The binder covers a patch of the SH3 domain of dog (Canis lupus familiaris) tight junction protein ZO-3 where strands, loops and a helix meet. Aromatic and aliphatic side chains form a nonpolar surface there, bordered by arginines, a histidine and a glutamate.

Target sequence: GDSFYIRTHFELEASPPSGLGFTRGDVFHVLDTLCPGPGPSGARGTHWLAVRMGRDLREQERGIIPNQSRAEQLA

The binder is an antibody Fv, numbered sequentially along each chain, and it starts as: VH: QITLKESGPTLVKPTQTLTLTCTFSGFSLSTIGMGISWIRQPPGKALEWLASIDYDDDKYNNPSLKSRLTVTKDTSKNQVVLTMTNMDPVDTATYYCARKNGGVYMFEGLDIWGQGTLVTVSS VL: DIQMTQSPSSLSTSVGDRVTITCRASQDIILDLAWYQQKPGKAPKLLIYAASSLQSGVASRFSGSGSGTDFTFTISSLQPEDVATYFCQQDDGKSSTFGQGTKLEIK

Folding the sequences together gives this model.
């Protein structure tokens, strides 16, 4: 499948209701790279559906994070 | 053109404090994911990471040396400064600064390095 | 603290041969690995980042692979100018560790 893990190298504030925040070094399990984006249009191609992973490798909260292209644009 | 250059003393005595300055140009340290790392290399030996300072002013030190190292930046001067206390002859090495491109979701390497400066610690 | 174990420590081989160097991380580092080439008297040069991405301007005979804990660096056909010491590096967005290096020579 398309699922994979990433580690964040920057920080981002949460964007409720579904946008996950993170600090540098957080690990996410990406579940869906074709997830609809936030907002009323739900445009695809900007965000990933992901689950935060704890130190014990347990899944924590689920939400969306920027995809690679969108995250690079936040710079 | 992106450049980095290390400057500071080339000879220090044991117990003294070393202060090295990395002067850079051609990029902004305010860009998300950017940082400066300090690395040293004793003659003929492996590279050793010392410390990093990132775009958001987060600082990280090698845990084996953490109490000896301070890293700061002055974005108005395009400079990053490393201070290392209580120098010892085993700290004799070439000291490098390098641009850390931490990427967003993957480490993108140290893509631009200074030429390095040899620091000798001797009585 | 993450340890990077690089092997072999030195390697002597012939022009045109395939060269393989490995790094093993003491914990899962996902893809947070880079490879460097260093020639005597010079600063290291980045060759590979994110485990397998070729840095701009680097020859295509250099490649990297792996994820998690086991990583491989390959030169598909050794050239005389590839005589150097090679280092791997992990960086988790906070701290960083280098492998001890692999000195590559030509027979």
């Amino acid at each position: 499948g398309d699922s994979f893990y990433i580690r964040t190298h920057f920080e981002l504030e949460a964007s409720p209701p579904s946008g996950l925040g993170f600090t540098r070094g957080d690990v996410f399990h990406v579940l869906d790279t074709l997830c609809p984006g936030p907002g009323p249009s739900g445009a695809r191609g900007t965000h990933w559906l992901a689950v935060r992973m704890g130190r014990d490798l347990r899944e924590q909260e689920r939400g969306i994070i920027p995809n690679q292209s969108r995250a690079e644009q936040l710079a | 053109q992106i450049t980095l250059k290390e400057s500071g003393p080339t000879l220090v005595k044991p117990t003294q404090t070393l202060t090295l300055t990395c002067t850079f140009s051609g990029f902004s340290l305010s860009t998300i994911g950017m940082g400066i790392s300090w690395i040293r290399q004793p003659p003929g030996k492996a590279l050793e990471w010392l410390a990093s300072i990132d775009y958001d002013d987060d600082k990280y030190n090698n845990p084996s040396l953490k109490s000896r190292l301070t890293v700061t930046k002055d974005t108005s001067k395009n400079q990053v400064v490393l201070t290392m206390t209580n120098m010892d002859p085993v700290d004799t090495a070439t000291y490098y600064c390098a641009r850390k491109n931490g990427g967003v979701y993957m480490f993108e390497g140290l893509d631009i390095w200074g030429q390095g400066t040899l620091v000798t610690v001797s009585s | 603290d993450i340890q990077m174990t690089q092997s072999p420590s030195s390697l002597s081989t012939s022009v045109g041969d395939r060269v393989t160097i490995t790094c093993r991380a003491s914990q899962d580092i996902i893809l947070d690995l880079a490879w460097y080439q260093q020639k005597p008297g010079k600063a290291p040069k980045l060759l590979i980042y994110a485990a397998s991405s070729l840095q701009s301007g680097v020859a295509s005979r250099f490649s990297g692979s792996g994820s998690g804990t086991d990583f491989t660096f390959t030169i598909s056909s050794l050239q005389p100018e590839d005589v150097a010491t090679y280092f791997c590096q992990q960086d988790d967005g906070k701290s960083s560790t280098f492998g001890q290096g692999t000195k590559l020579e030509i027979k």

All structures and binding outcomes here are in silico predictions, with designs compared by a model's score for the interface. Each round alters the parent, meaning the best design so far.

At the start, heavy-chain V104 and Y105 in CDR-H3 lie against the nonpolar surface around target F10 and A71. Aspartates in CDR-H2 pair with target R24, while CDR-L1 meets the strand carrying target R7.

What happens when heavy-chain I32Y in CDR-H1 is combined with heavy-chain V104S in CDR-H3?

The pair underperforms in silico. In the parent, both side chains rest against target F10, and the valine also meets target Q68, A71 and E72. The variant cannot be placed reliably. Serine may offer too little nonpolar surface, or tyrosine may crowd the site, but their effects cannot be separated.

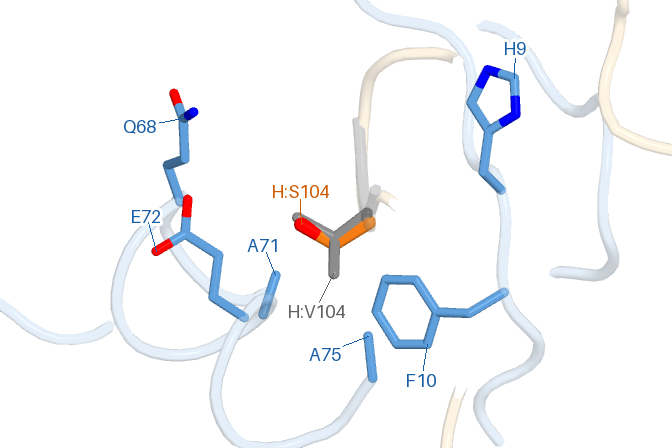
Heavy-chain V104S near target H9, F10, A71 and E72, with the old side chain gray, the new one orange and target residues blue. Dashes in these pictures mark polar contacts in a single prediction; the text goes by what most predictions agree on, which may be fewer bonds.

How does heavy-chain Y105L, which trades a ring for a branched side chain, fare?

It is expected to hurt. The tyrosine lies among target I6, T8, F10, W48, P66, Q68 and A71 and hydrogen-bonds to the P66 backbone. With leucine, no dependable binding geometry emerges, suggesting that a smaller hydrophobic group cannot replace the broad, flat ring.

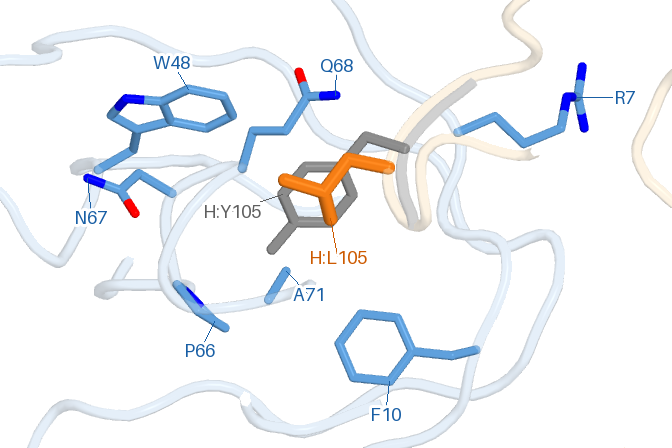
Heavy-chain Y105L among target F10, W48, P66, Q68 and A71.

What about heavy-chain Y105F, which removes the hydroxyl from that ring?

This variant is inferior by the score, and the starting design remains the parent. Phenylalanine cannot make the hydrogen bond to the target P66 backbone. That bond may matter in this background, though the variant's placement is too uncertain to confirm it.

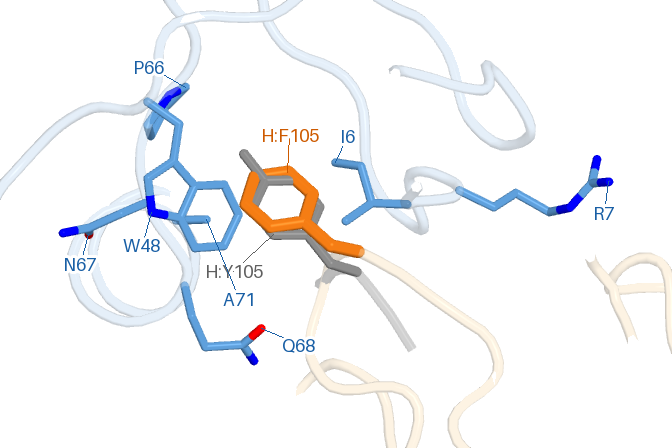
Heavy-chain Y105F with target I6, W48, P66 and Q68.

In CDR-L1, what is the effect of light-chain I30F?

It is far superior by the score and becomes the parent. Isoleucine lies against target Y5, I6 and R7, whereas phenylalanine reaches target V27, R55 and L57, and the binder shifts. Heavy-chain M106 gains a backbone hydrogen bond to target H9, heavy-chain F107 settles against target I6 and R7, and heavy-chain E108 moves away from the like charge of target E72.

Hydrogen bonds from heavy-chain Y60 to target R24 and from light-chain D32 to target H9 are lost. The benefit plausibly comes both from the ring's reach to a nonpolar patch and from the reseating of CDR-H3.

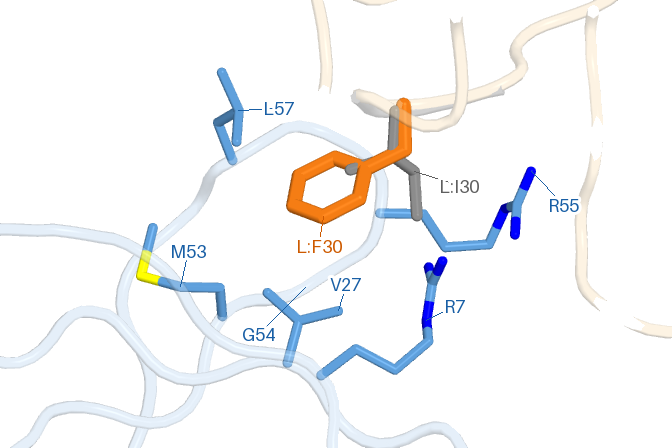
Light-chain I30F near target V27, R55 and L57, with the old binder laid onto the new pose.

Does light-chain D28Y, in the same loop, help or hurt?

It is expected to hurt. The aspartate only grazes target R55, and the tyrosine does no more than brush target R7. The binder shifts, gaining some contacts but losing the backbone hydrogen bonds from heavy-chain Y105 to target R7 and heavy-chain M106 to target H9. The ring seems to disturb CDR-H3 while finding little to hold.

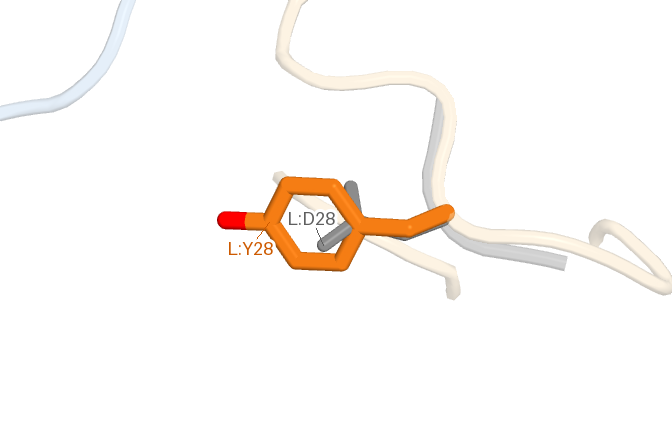
Light-chain D28Y, with the old binder laid onto the new pose and no target residue close enough to draw.

With light-chain F30 in place, how does heavy-chain Y105F compare?

It is about level by the score, so the parent keeps tyrosine. Phenylalanine still contacts target I6, T8, W48, Q68 and A71 and retains the backbone pairing with target R7, while losing target F10 and the bond to target P66. The hydroxyl appears dispensable here, so a substitution's cost can depend on the rest of the binder.

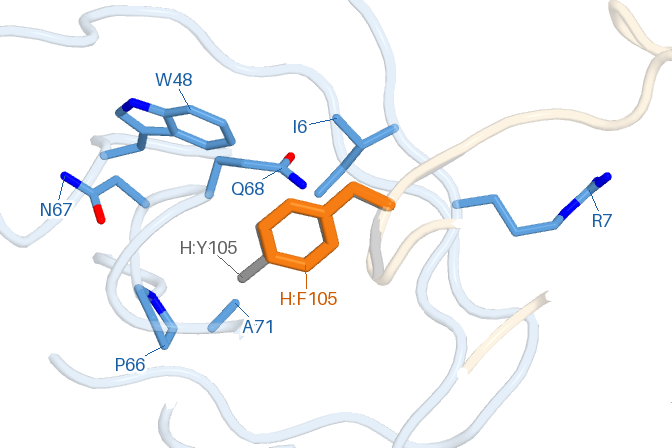
Heavy-chain Y105F beside target I6, R7, W48, P66 and A71.

What does a positive charge do at this position, as in heavy-chain Y105R?

It is predicted to destabilize the complex greatly, and no trustworthy pose is found. Arginine is long and can donate hydrogen bonds, but its charged, flexible side chain probably suits the surface around target I6 and W48 much less than tyrosine's ring.

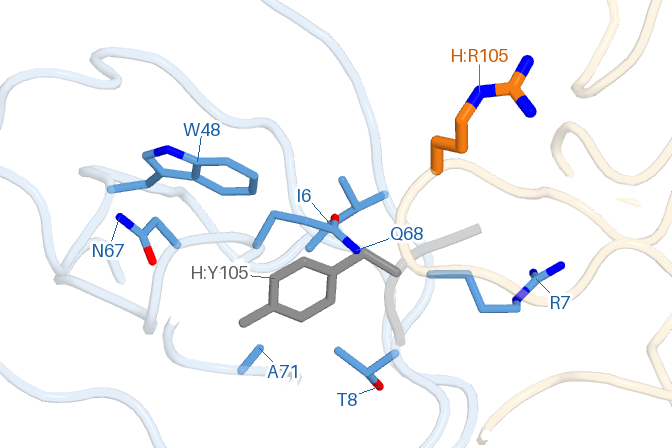
Heavy-chain Y105R near target I6, R7, T8 and W48, with the variant laid onto the parent's pose.

Next door, what follows from heavy-chain V104W?

The variant underperforms badly in silico. Valine fits against target F10, A71 and E72 while its backbone hydrogen-bonds to that of target H9. Tryptophan leaves the binding mode unresolved. Its bulk may prevent the close approach that backbone pairing needs.

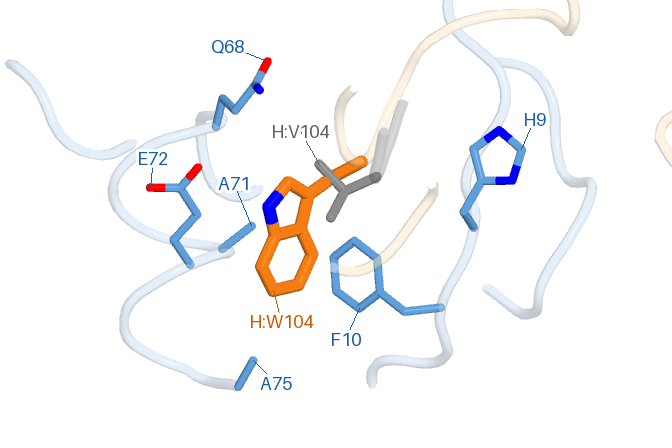
Heavy-chain V104W with target H9, F10, A71 and E72.

How is a negative charge, heavy-chain Y105D, received?

It is far inferior by the score, with no reliable arrangement of the complex. Aspartate is too short to cover the surface that tyrosine does, and its charge is costly to bury. Together with the leucine and arginine results, this suggests a site that prefers an aromatic ring.

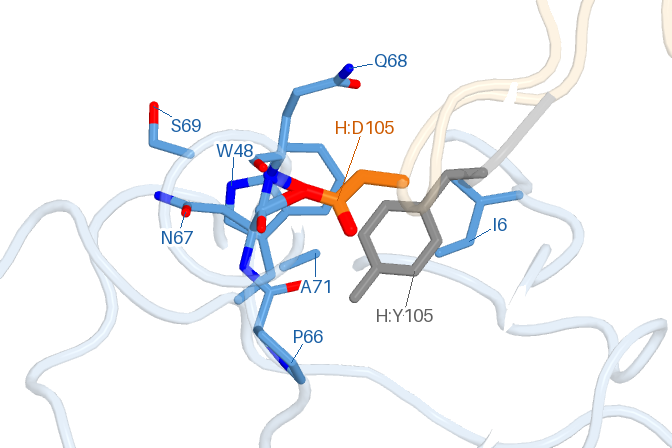
Heavy-chain Y105D among target I6, W48, P66 and Q68.

What comes of placing threonines in CDR-H3, through heavy-chain G103T and E108T?

They are predicted to destabilize the complex. Position 103 goes from skimming target H9 to resting on target Q68, and heavy-chain Y105 adds contacts with target I65 and N67. However, position 108 exchanges its salt bridge with target R7 for a faint touch of target H9. The lost charge pair may outweigh the gains, although neither substitution is tested alone.

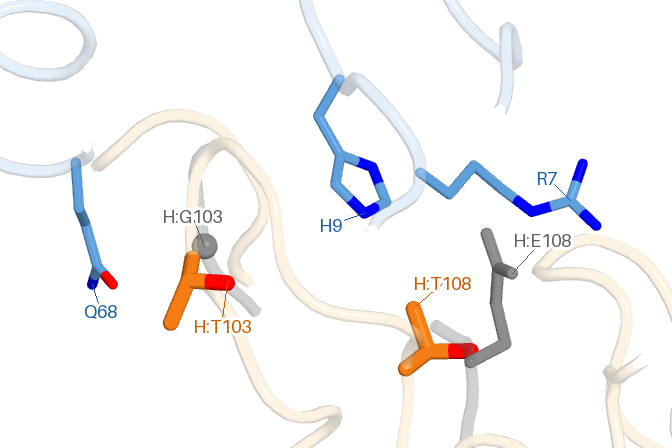
Heavy-chain G103T and E108T with target R7, H9 and Q68.

Back in CDR-L1, how does light-chain I29D turn out?

It is expected to hurt considerably. The isoleucine hardly reaches target R55, while the aspartate makes a salt bridge and a backbone hydrogen bond with target R7. Yet heavy-chain M106 loses its bond to target H9, and heavy-chain F107 leaves target I6 and R7. The new charge pair seems to come at the expense of CDR-H3, and the isoleucine may also support its own loop from within.

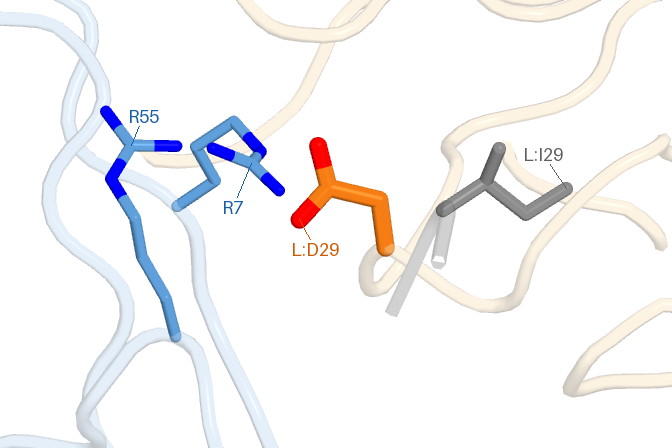
Light-chain I29D with target R7 and R55.

What if heavy-chain I32L accompanies light-chain D28K?

The combination is inferior by the score. Leucine keeps isoleucine's contact with target A75 but trades target H9 for F10, and lysine stays at the fringe, near target R7 and L57. As the binder shifts, heavy-chain M106 and F107 lose contacts, and heavy-chain E108 again approaches target E72. That rearrangement may explain the result, whichever substitution drives it.

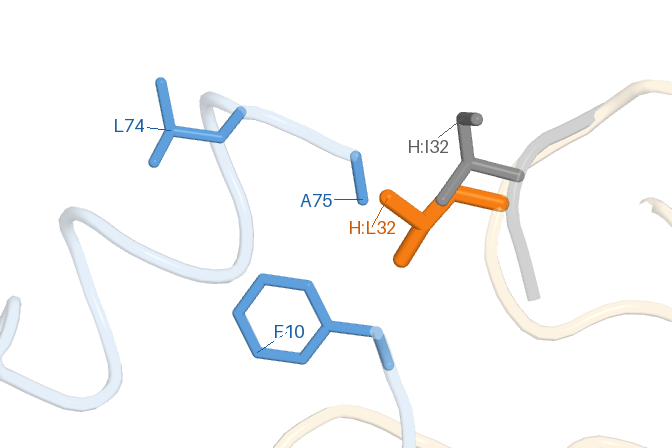
Heavy-chain I32L near target F10, L74 and A75, with the old binder laid onto the new pose.

In CDR-H2, what do heavy-chain Y55F and D56L do together?

They underperform by a wide margin in silico, and the binder has no well-defined position. In the parent, the tyrosine hydrogen-bonds to the target H9 backbone and the aspartate forms a salt bridge with target R24. Neither new side chain can make such bonds, so this edge probably needs polar groups at one or both positions.

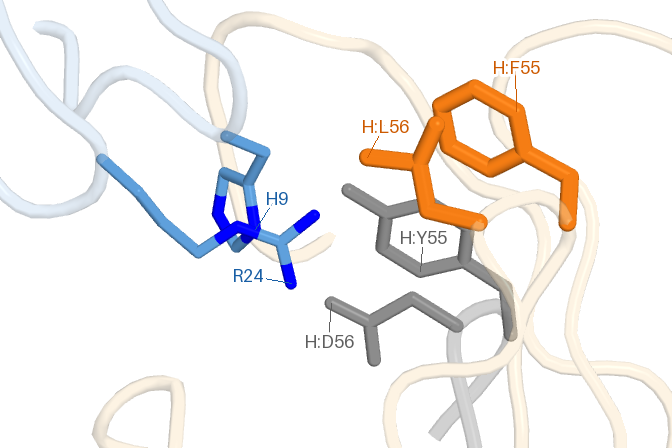
Heavy-chain Y55F and D56L with target H9 and R24.

How does heavy-chain Y105F fare alongside heavy-chain G109A?

The pair outperforms the parent in silico, and both substitutions are carried forward. Phenylalanine keeps the tyrosine's contacts except those with target P66. Heavy-chain G102 gains a backbone hydrogen bond to target H9, which heavy-chain E108 now touches too, while light-chain L31 loses target L57.

Since Y105F alone makes little difference to this same parent, the alanine appears to tip the balance, at least alongside phenylalanine. Position 109 has no steady contact with the target before or after, so it may act by restricting the flexibility of CDR-H3.

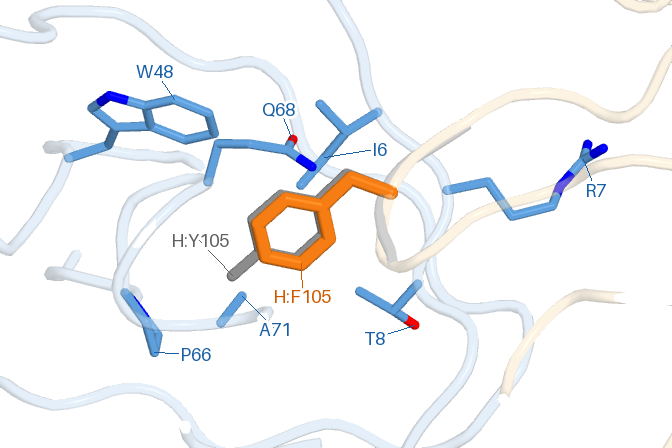
Heavy-chain Y105F among target I6, R7, T8, W48, Q68 and A71.

What is the result of heavy-chain V104I with heavy-chain E108R?

This round is far inferior by the score. Isoleucine preserves the valine's contacts, but arginine loses the glutamate's salt bridge with target R7 and finds no stable partner. Heavy-chain Y55 and G102 also lose their hydrogen bonds to target H9. Charge reversal beside a target arginine is the likelier cause, though the larger isoleucine may contribute.

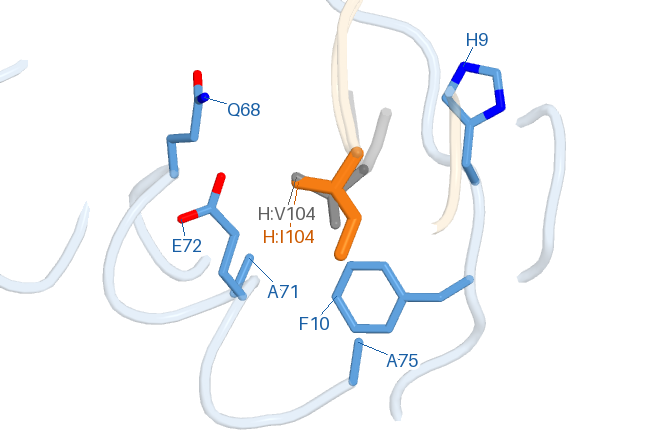
Heavy-chain V104I beside target H9, F10, A71 and E72.

What happens when heavy-chain G102N adds a side chain to CDR-H3?

It is predicted to destabilize the complex markedly. Glycine's backbone hydrogen bond to target H9 gives way to simple contact between asparagine and that histidine. Heavy-chain I32 and E108 lose touch with the histidine, and the glutamate's salt bridge to target R7 breaks. Glycine's small size or backbone freedom probably lets these neighbors fit together.

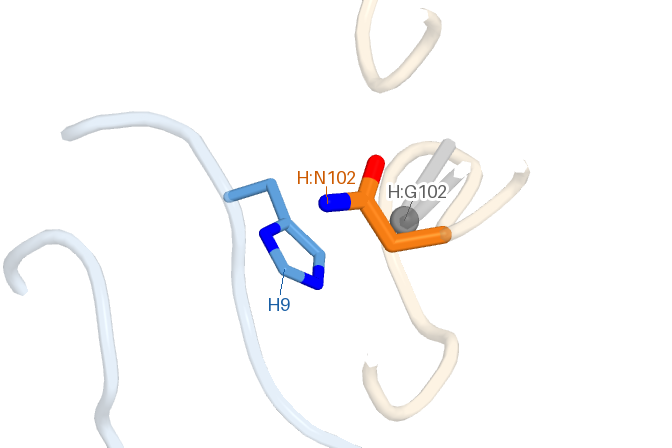
Heavy-chain G102N next to target H9.

How do heavy-chain G103L and F105W compare with the parent?

They are expected to hurt greatly, and the model cannot settle on a pose. The glycine lies just within reach of target H9, while the phenylalanine sits among target I6, F10 and W48. Tryptophan may overfill that site, or leucine may distort the loop; this round cannot distinguish the two.

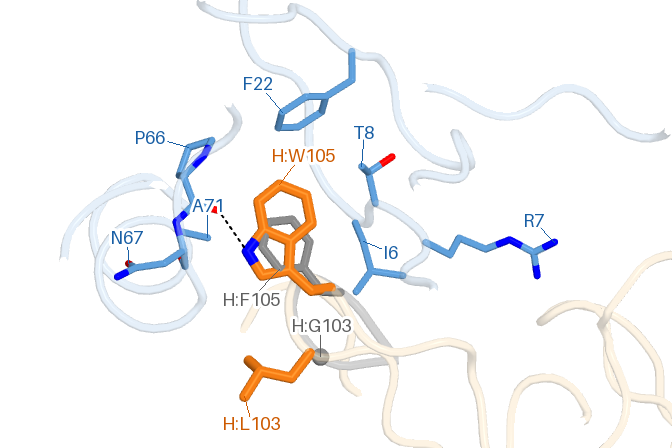
Heavy-chain G103L and F105W with target I6, R7, T8, F22 and P66.

The best design overall carries light-chain I30F with heavy-chain Y105F and G109A. It is far superior to the start by the score, and its interface is predicted with confidence.

Final sequence: VH: QITLKESGPTLVKPTQTLTLTCTFSGFSLSTIGMGISWIRQPPGKALEWLASIDYDDDKYNNPSLKSRLTVTKDTSKNQVVLTMTNMDPVDTATYYCARKNGGVFMFEALDIWGQGTLVTVSS VL: DIQMTQSPSSLSTSVGDRVTITCRASQDIFLDLAWYQQKPGKAPKLLIYAASSLQSGVASRFSGSGSGTDFTFTISSLQPEDVATYFCQQDDGKSSTFGQGTKLEIK

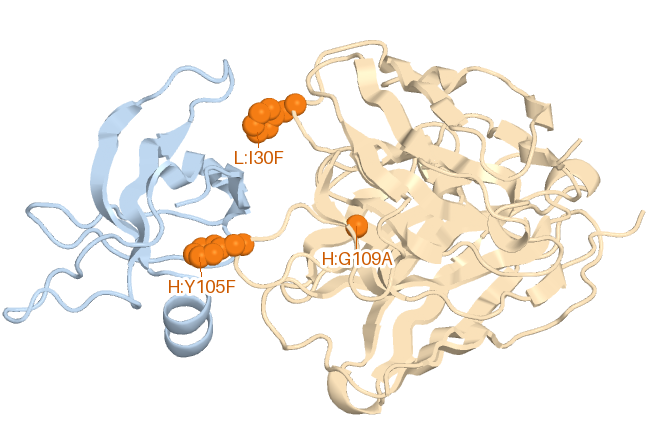
The whole final complex, with the target pale blue, the binder pale orange and the side chains that differ from the start as orange spheres.

Against this target, the predictions favor a CDR-H3 that hydrogen-bonds through its backbone to target R7 and H9. Heavy-chain 105 needs a six-membered aromatic ring for the site around target I6 and W48, with phenylalanine serving once light-chain F30 is present. Around it, the preferred heavy-chain residues are glycine at 102, a compact valine at 104, glutamate at 108 and, alongside F105, alanine at 109. Light-chain 30 favors an aromatic side chain reaching target V27 and L57. At the polar edges, the best design pairs target R7 with heavy-chain E108 and light-chain D32, and target R24 with heavy-chain Y55 and D56.

The predictions argue against leucine or a charge at heavy-chain 105, great bulk at 104, and stripping the polar partners from the target's arginines. They also disfavor changes at the rim that pull heavy-chain M106 and F107 off the target, even when those changes add a salt bridge.